# Shaping a minibinder against a YcgL domain

A phenylalanine on a target helix was the most distinctive residue of this site, with binder side chains gathered around its ring. The target was the YcgL domain-containing protein CWE09_05510 from Gammaproteobacteria, possibly just one domain of it.

Target sequence: MLCSIYKSLNKADTYLYLPHQELFSELPQTLQQLFTPHTLVTTLKVTPERRFARFQGAELINHIEQDGYFLQLPPTQQDLLTEFKARSQPSKSE

Starting minibinder: SLLERIFMRAYKYYLKKKKEFKKEHPGIDVPNVDLVFDPKRFTVSVYLLDIEGRPVKKYILDLNQ

Co-folded model of the target and the binder:
Amino acid sequence: MLCSIYKSLNKADTYLYLPHQELFSELPQTLQQLFTPHTLVTTLKVTPERRFARFQGAELINHIEQDGYFLQLPPTQQDLLTEFKARSQPSKSE
Amino acid sequence: SLLERIFMRAYKYYLKKKKEFKKEHPGIDVPNVDLVFDPKRFTVSVYLLDIEGRPVKKYILDLNQ
């Protein structure tokens, strides 16, 4: 699946993944406003197996199939804590 | 817990280093991060990552200090 990644110039560290063939103008109005203005970061191929920093490609593809886009918000402190614990404690032993 | 205290130190260190990095490189986006604890060295590696998850910069927090 070929996706374009847009960066919001309205909200820091906020990105939109949109299938290459999809039109920005057909997105919900609130989403268009969040990404107005924006820049195109890149266009990349997404496979189910591709690993991104905070999700796998299968998860991205599922969101796109369900909603027509994927919105990536900045990770919260709690998100990072959860990931840190999972990475540091592969099993409960002590 | 100890792990949560380590995380809080690493998270604060990450925020500081991200702010410094963005000041030095305002045109480079690092929206993602990995915080990797090494219990043998007692360190946390802080990886500033681009949108695709590629490392752009690495910092090491020495927890012994």

That phenylalanine, F84, lay near the target's Q77, L80 and L81, facing the binder's first helix and first strand. Binder loops reached another patch around target I5 and Y15. All structures were computed, and every effect came from comparing predictions rather than from measurement. Each step altered the parent sequence, meaning the best design so far.

## 1. L3Q and F7Y

With L3Q and F7Y in the binder's first helix, predicted binding was much poorer. L3 and F7 had both rested against target F84, so added polarity may have disturbed a greasy contact. The variant could not be placed reliably, leaving its contacts unknown.

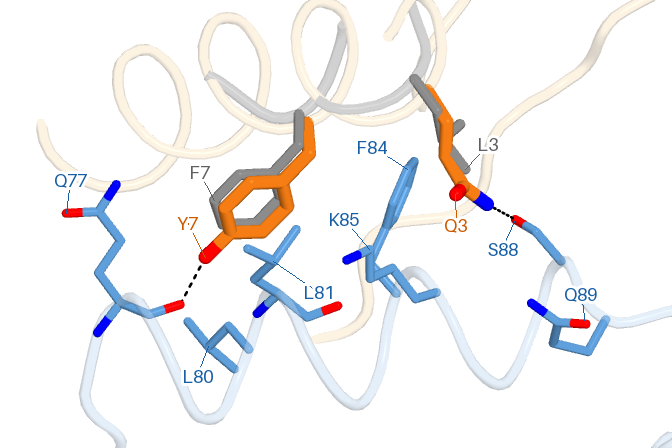
L3Q and F7Y near target L81 and F84, with old side chains gray, new ones orange and target residues blue. The close-ups each come from a single predicted structure, whose polar contacts are dashed; the text follows the consensus of the predictions, so the two can differ.

## 2. F37L and L49A

The strand replacements F37L and L49A left predicted binding about as it was. Leucine still reached target F84, suggesting that position 37 needed no ring, while alanine gave up only a glancing contact with target A53. The parent sequence stayed.

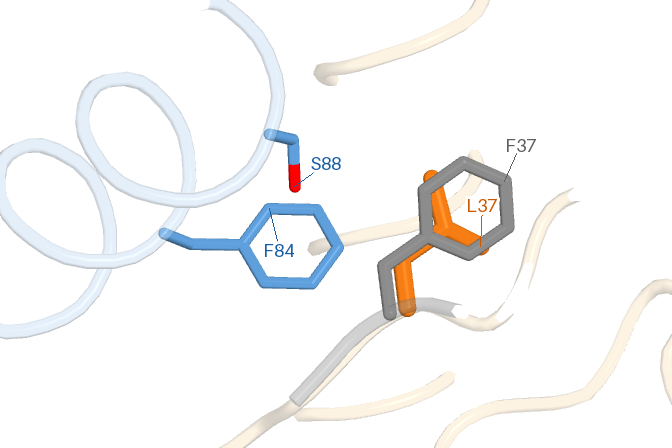
F37L beside target F84 and S88.

## 3. L3V and I6M

For L3V and I6M, the predicted verdict was steady, and neither was kept. Both helix positions remained hydrophobic and touched target F84. The shorter valine lost target K85, S88 and Q89, apparently at little cost.

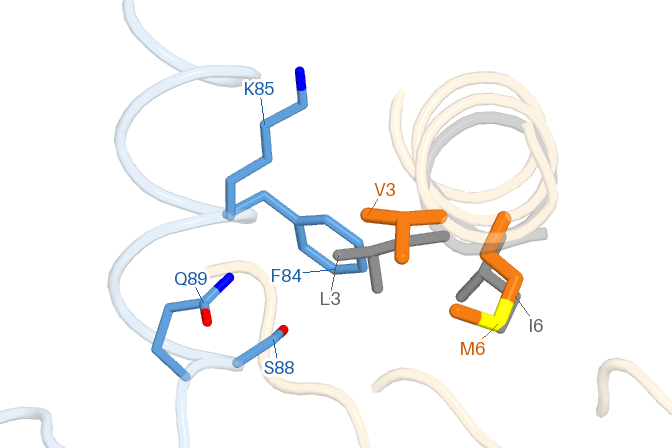
L3V and I6M beside target F84, K85, S88 and Q89.

## 4. F7Y, F37Y and I51Y

When F7Y, F37Y and I51Y were made, binding was expected to be far poorer. Yet contacts grew: Y7 hydrogen-bonded to the backbone of target Q77, Y37 added target S88, and Y51 added target V41 and T42. These gains did not explain the loss, although F7Y, shared with step 1, was a suspect.

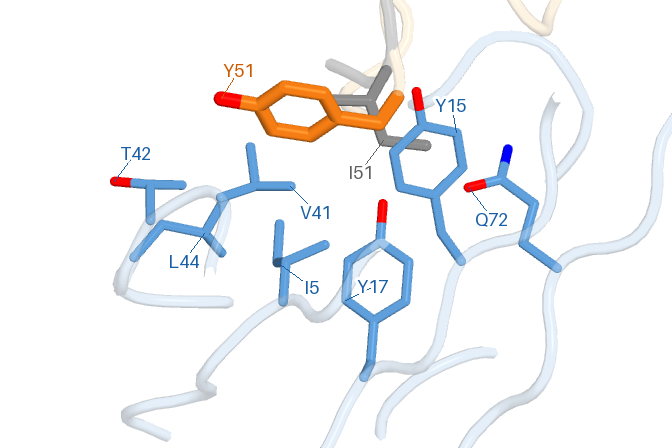
I51Y among target I5, Y15, V41 and T42.

## 5. Y11F and Y14H

Y11F and Y14H, in the first helix, weakened predicted binding. F11 kept target Q77 and L80, and position 14 still only grazed L80. Elsewhere, binder D34 came close to target E83, and repulsion between these acids may have contributed.

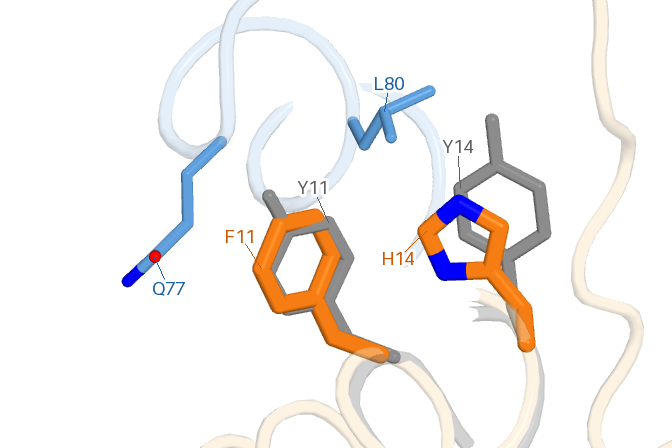
Y11F and Y14H beside target Q77 and L80.

## 6. K18H, I28V and E52L

The verdict on K18H, I28V and E52L was improved predicted binding, and this became the parent sequence. Helix position 18 lost its salt bridge to target D13, and loop position 52 lost one to target R50. L52 instead brushed target I5, L44, R51 and F52, a largely nonpolar patch that plausibly suited leucine. Position 28 had no lasting contact either way, while binder Y14 settled against target L80. No replacement could be credited alone.

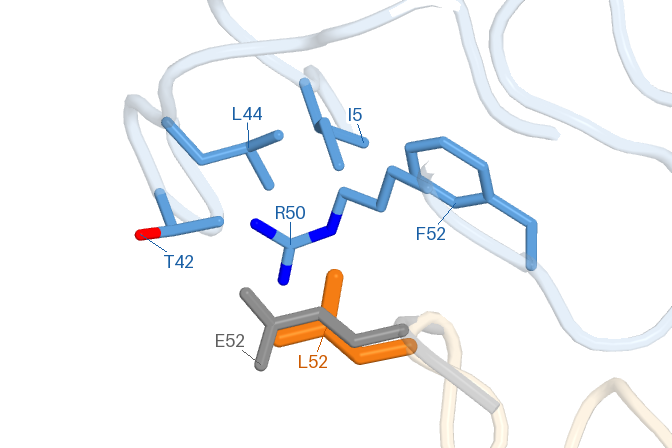
E52L among target I5, L44, R50 and F52.

## 7. D29H and N32S

With D29H and N32S, binding was predicted to be better, and both were carried forward. In the loop, H29 gave up a salt bridge to target K7 but lay against K7, Y15 and V41, hydrogen-bonding to Y15. On the strand, S32 traded a hydrogen bond with target Q72 for one with R54. Binder I51 also gained contact with target F52 and a backbone hydrogen bond to A53, suggesting better-seated loops.

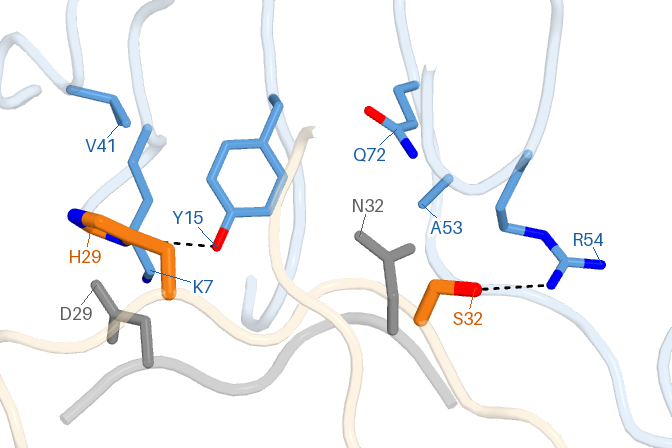
D29H and N32S with target K7, Y15, V41, R54 and Q72.

## 8. F7W and V30S

F7W and V30S weakened modelled binding. Tryptophan met the same target residues as phenylalanine, but binder M8 lost target Q77 and binder Y14 lost target L80. Perhaps the larger ring displaced the helix. Loop position 30 remained marginal.

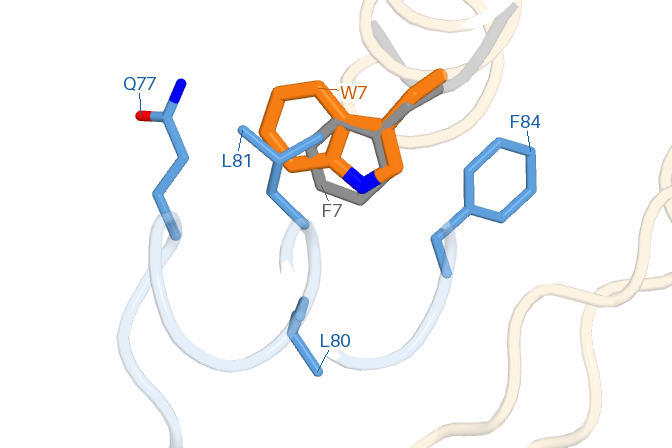
F7W against target Q77, L80, L81 and F84.

## 9. E4Y and S32G

For E4Y and S32G, the predicted verdict was improved, giving a new parent sequence. Helix position 4 exchanged a salt bridge with target K85 for contact with L81, possibly extending the hydrophobic seam. G32 lost the hydrogen bond to target R54 and only skimmed it and A53. Either replacement could have driven the gain.

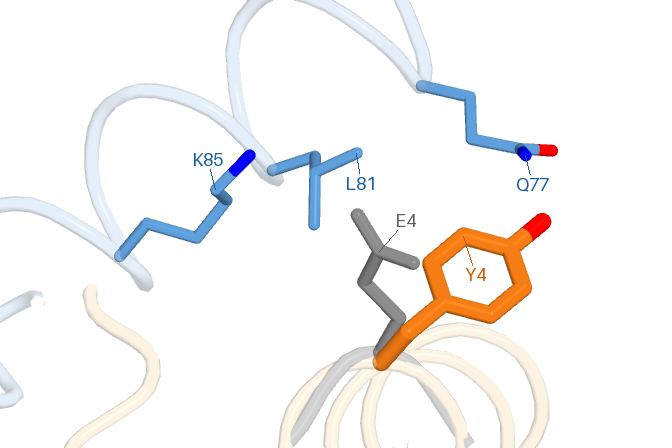
E4Y beside target Q77, L81 and K85.

## 10. Y11S and I51V

When Y11S and I51V were made, predicted binding was poorer. S11 hydrogen-bonded to target Q77 but no longer covered L80. V51 kept its backbone bond to target A53 while losing I5, Y15, V41 and F52. Both smaller side chains probably left nonpolar surface uncovered.

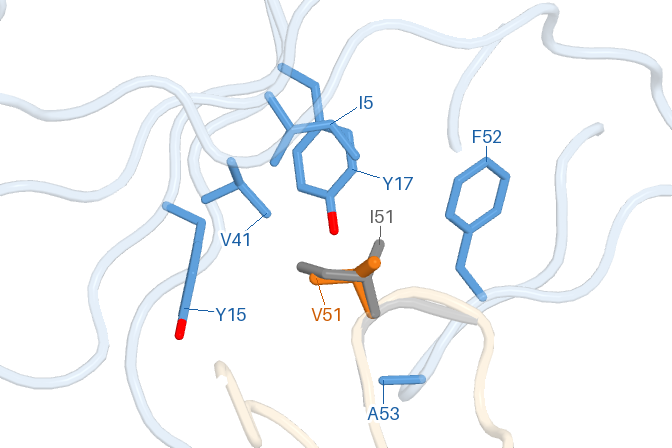
I51V near target I5, Y15, V41, F52 and A53.

## 11. V36D, V44F and L52E

V36D, V44F and L52E greatly weakened predicted binding. On the strands, D36 largely withdrew from target R87 despite their opposite charges, and F44 pressed against target F84, which binder I6 lost, perhaps through crowding. E52 regained the salt bridge to target R50 but left target F52.

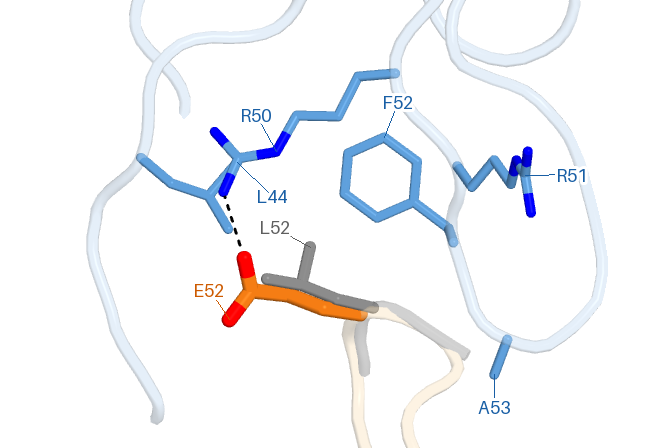
L52E near target L44, R50 and F52.

## 12. I6T, F7Q and L49A

The predicted verdict on I6T, F7Q and L49A was much worse. T6 still touched target F84, but Q7 lost target Q77 and L80, and binder L3 slipped off F84. L49A had been tolerated in step 2, so the polar helix replacements were the likelier cause.

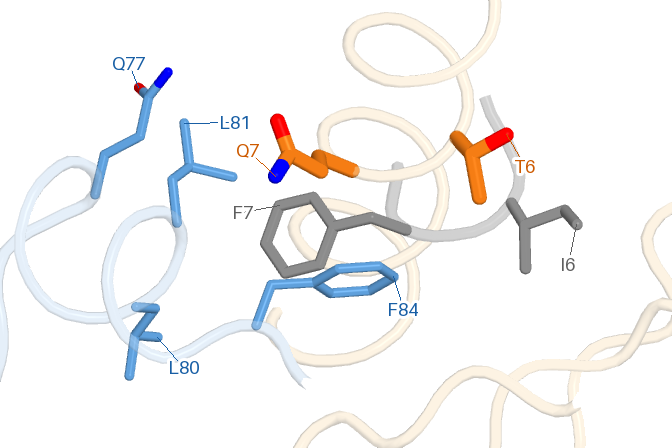
F7Q and I6T facing target Q77, L80, L81 and F84.

## 13. F7I and V44M

With F7I and V44M, binding was expected to be far poorer. I7 no longer reached target Q77. M44 moved against target F84 and, as in step 11, binder I6 lost that contact. Hydrophobicity alone seemed insufficient, with shape probably mattering at one or both positions.

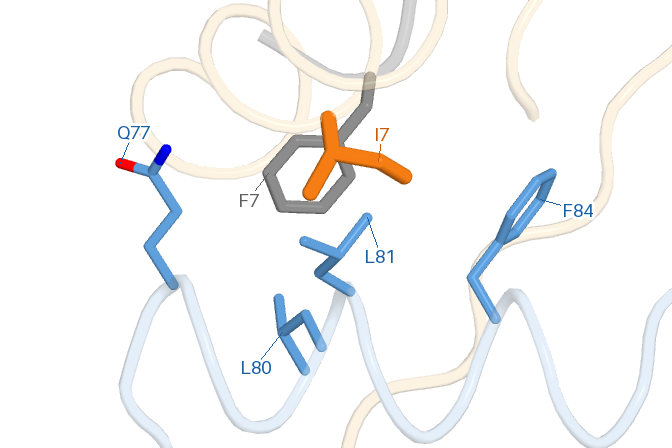
F7I against target Q77, L80, L81 and F84.

## 14. Y11M and P31D

Y11M and P31D sharply weakened modelled binding. M11 kept target L80 but lost Q77. D31 hydrogen-bonded to target Y15, while binder H29 lost its own bond there. Removing proline may also have loosened the loop.

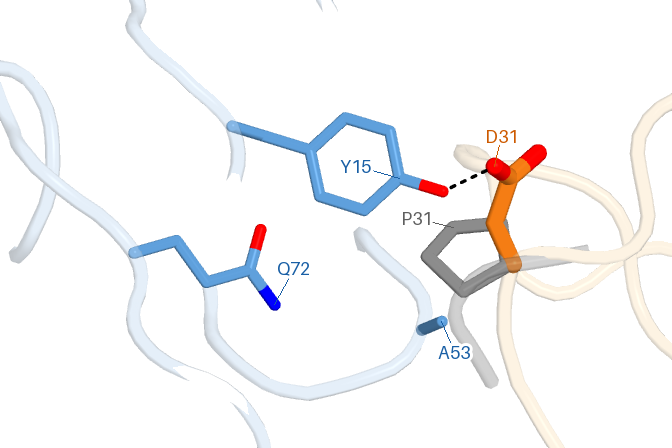
P31D near target Y15, A53 and Q72.

## 15. F7D and P31L

For F7D and P31L, the predicted verdict was far worse. No dependable arrangement emerged to compare with the old contacts of F7 on the target helix and P31 on target Y15. Burying a charge among target L80, L81 and F84 would probably be costly.

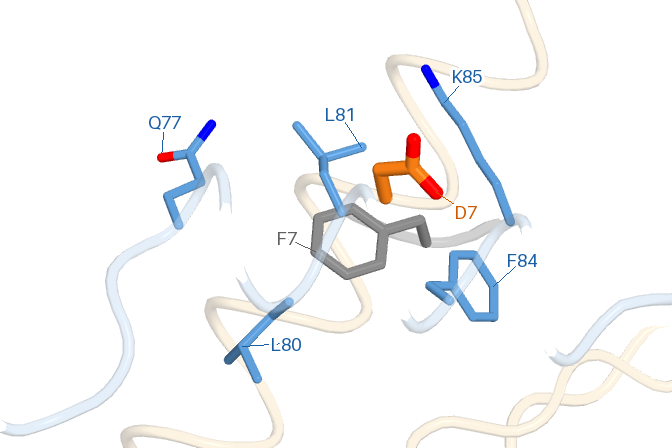
F7D facing target Q77, L80, L81 and F84.

## 16. V30F and F37Y

When V30F and F37Y were made, predicted binding was comparable, and the parent sequence stayed. F30 still only grazed target Y15, and Y37 retained target F84. Binder H29 lost its hydrogen bond to Y15 without evident penalty. This tolerance made F37Y a less likely culprit in step 4.

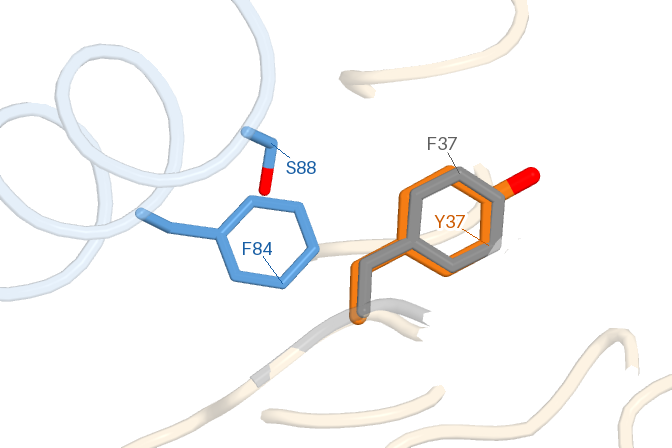
F37Y beside target F84 and S88.

## 17. V33L and L35Y

V33L and L35Y, on the first strand, greatly weakened predicted binding. They still touched target L80 and F84 respectively, but position 35 lost its backbone hydrogen bond to target R87, and binder V36 lost R87 too. The extra bulk may have pushed the strand away.

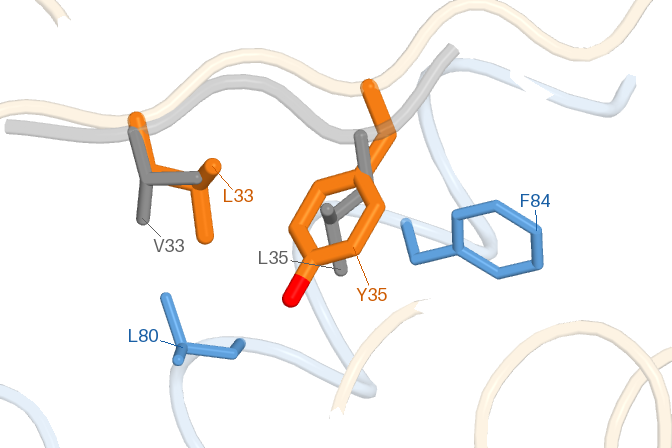
V33L and L35Y against target L80 and F84.

## What the target wants

The best design came from step 9 and was predicted to bind far better than the start, with a confidently modelled interface. It carried E4Y, K18H, I28V, D29H, N32G and E52L.

Final sequence: SLLYRIFMRAYKYYLKKHKEFKKEHPGVHVPGVDLVFDPKRFTVSVYLLDILGRPVKKYILDLNQ

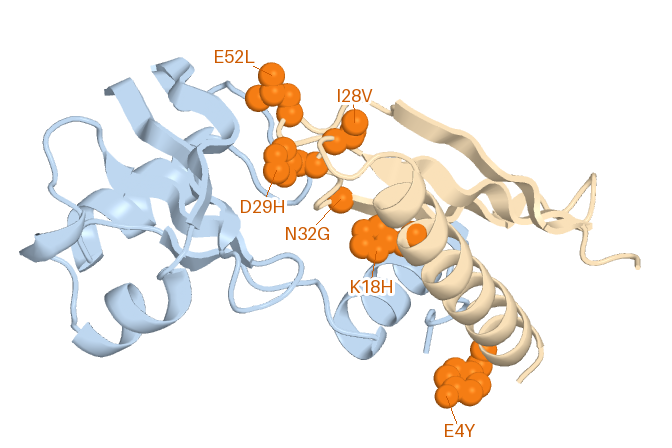
The final complex, with the target pale blue, the binder pale orange and side chains differing from the start as orange spheres.

The predictions favored close-fitting hydrophobic cover for target L80, L81 and F84. Phenylalanine at binder position 7 appeared central: every variant replacing it fared worse, though always alongside other replacements. Around it, they favored tyrosines at 4, 11 and 14, nonpolar side chains at 3, 6 and 37, and V33, L35 and V36 on the strand, with D34 paired to target R87.

At the other patch, they favored binder H29 and P31 against target Y15, a small residue at 32, and I51 and L52 against target F52.

The changes to avoid, by these predictions, were added polarity at 7, extra bulk at 33, 35 or 44, and shrinking 11 or 51. Extra hydrogen bonds and salt bridges were no guarantee of progress, since each improving step surrendered a salt bridge while gaining nonpolar contact.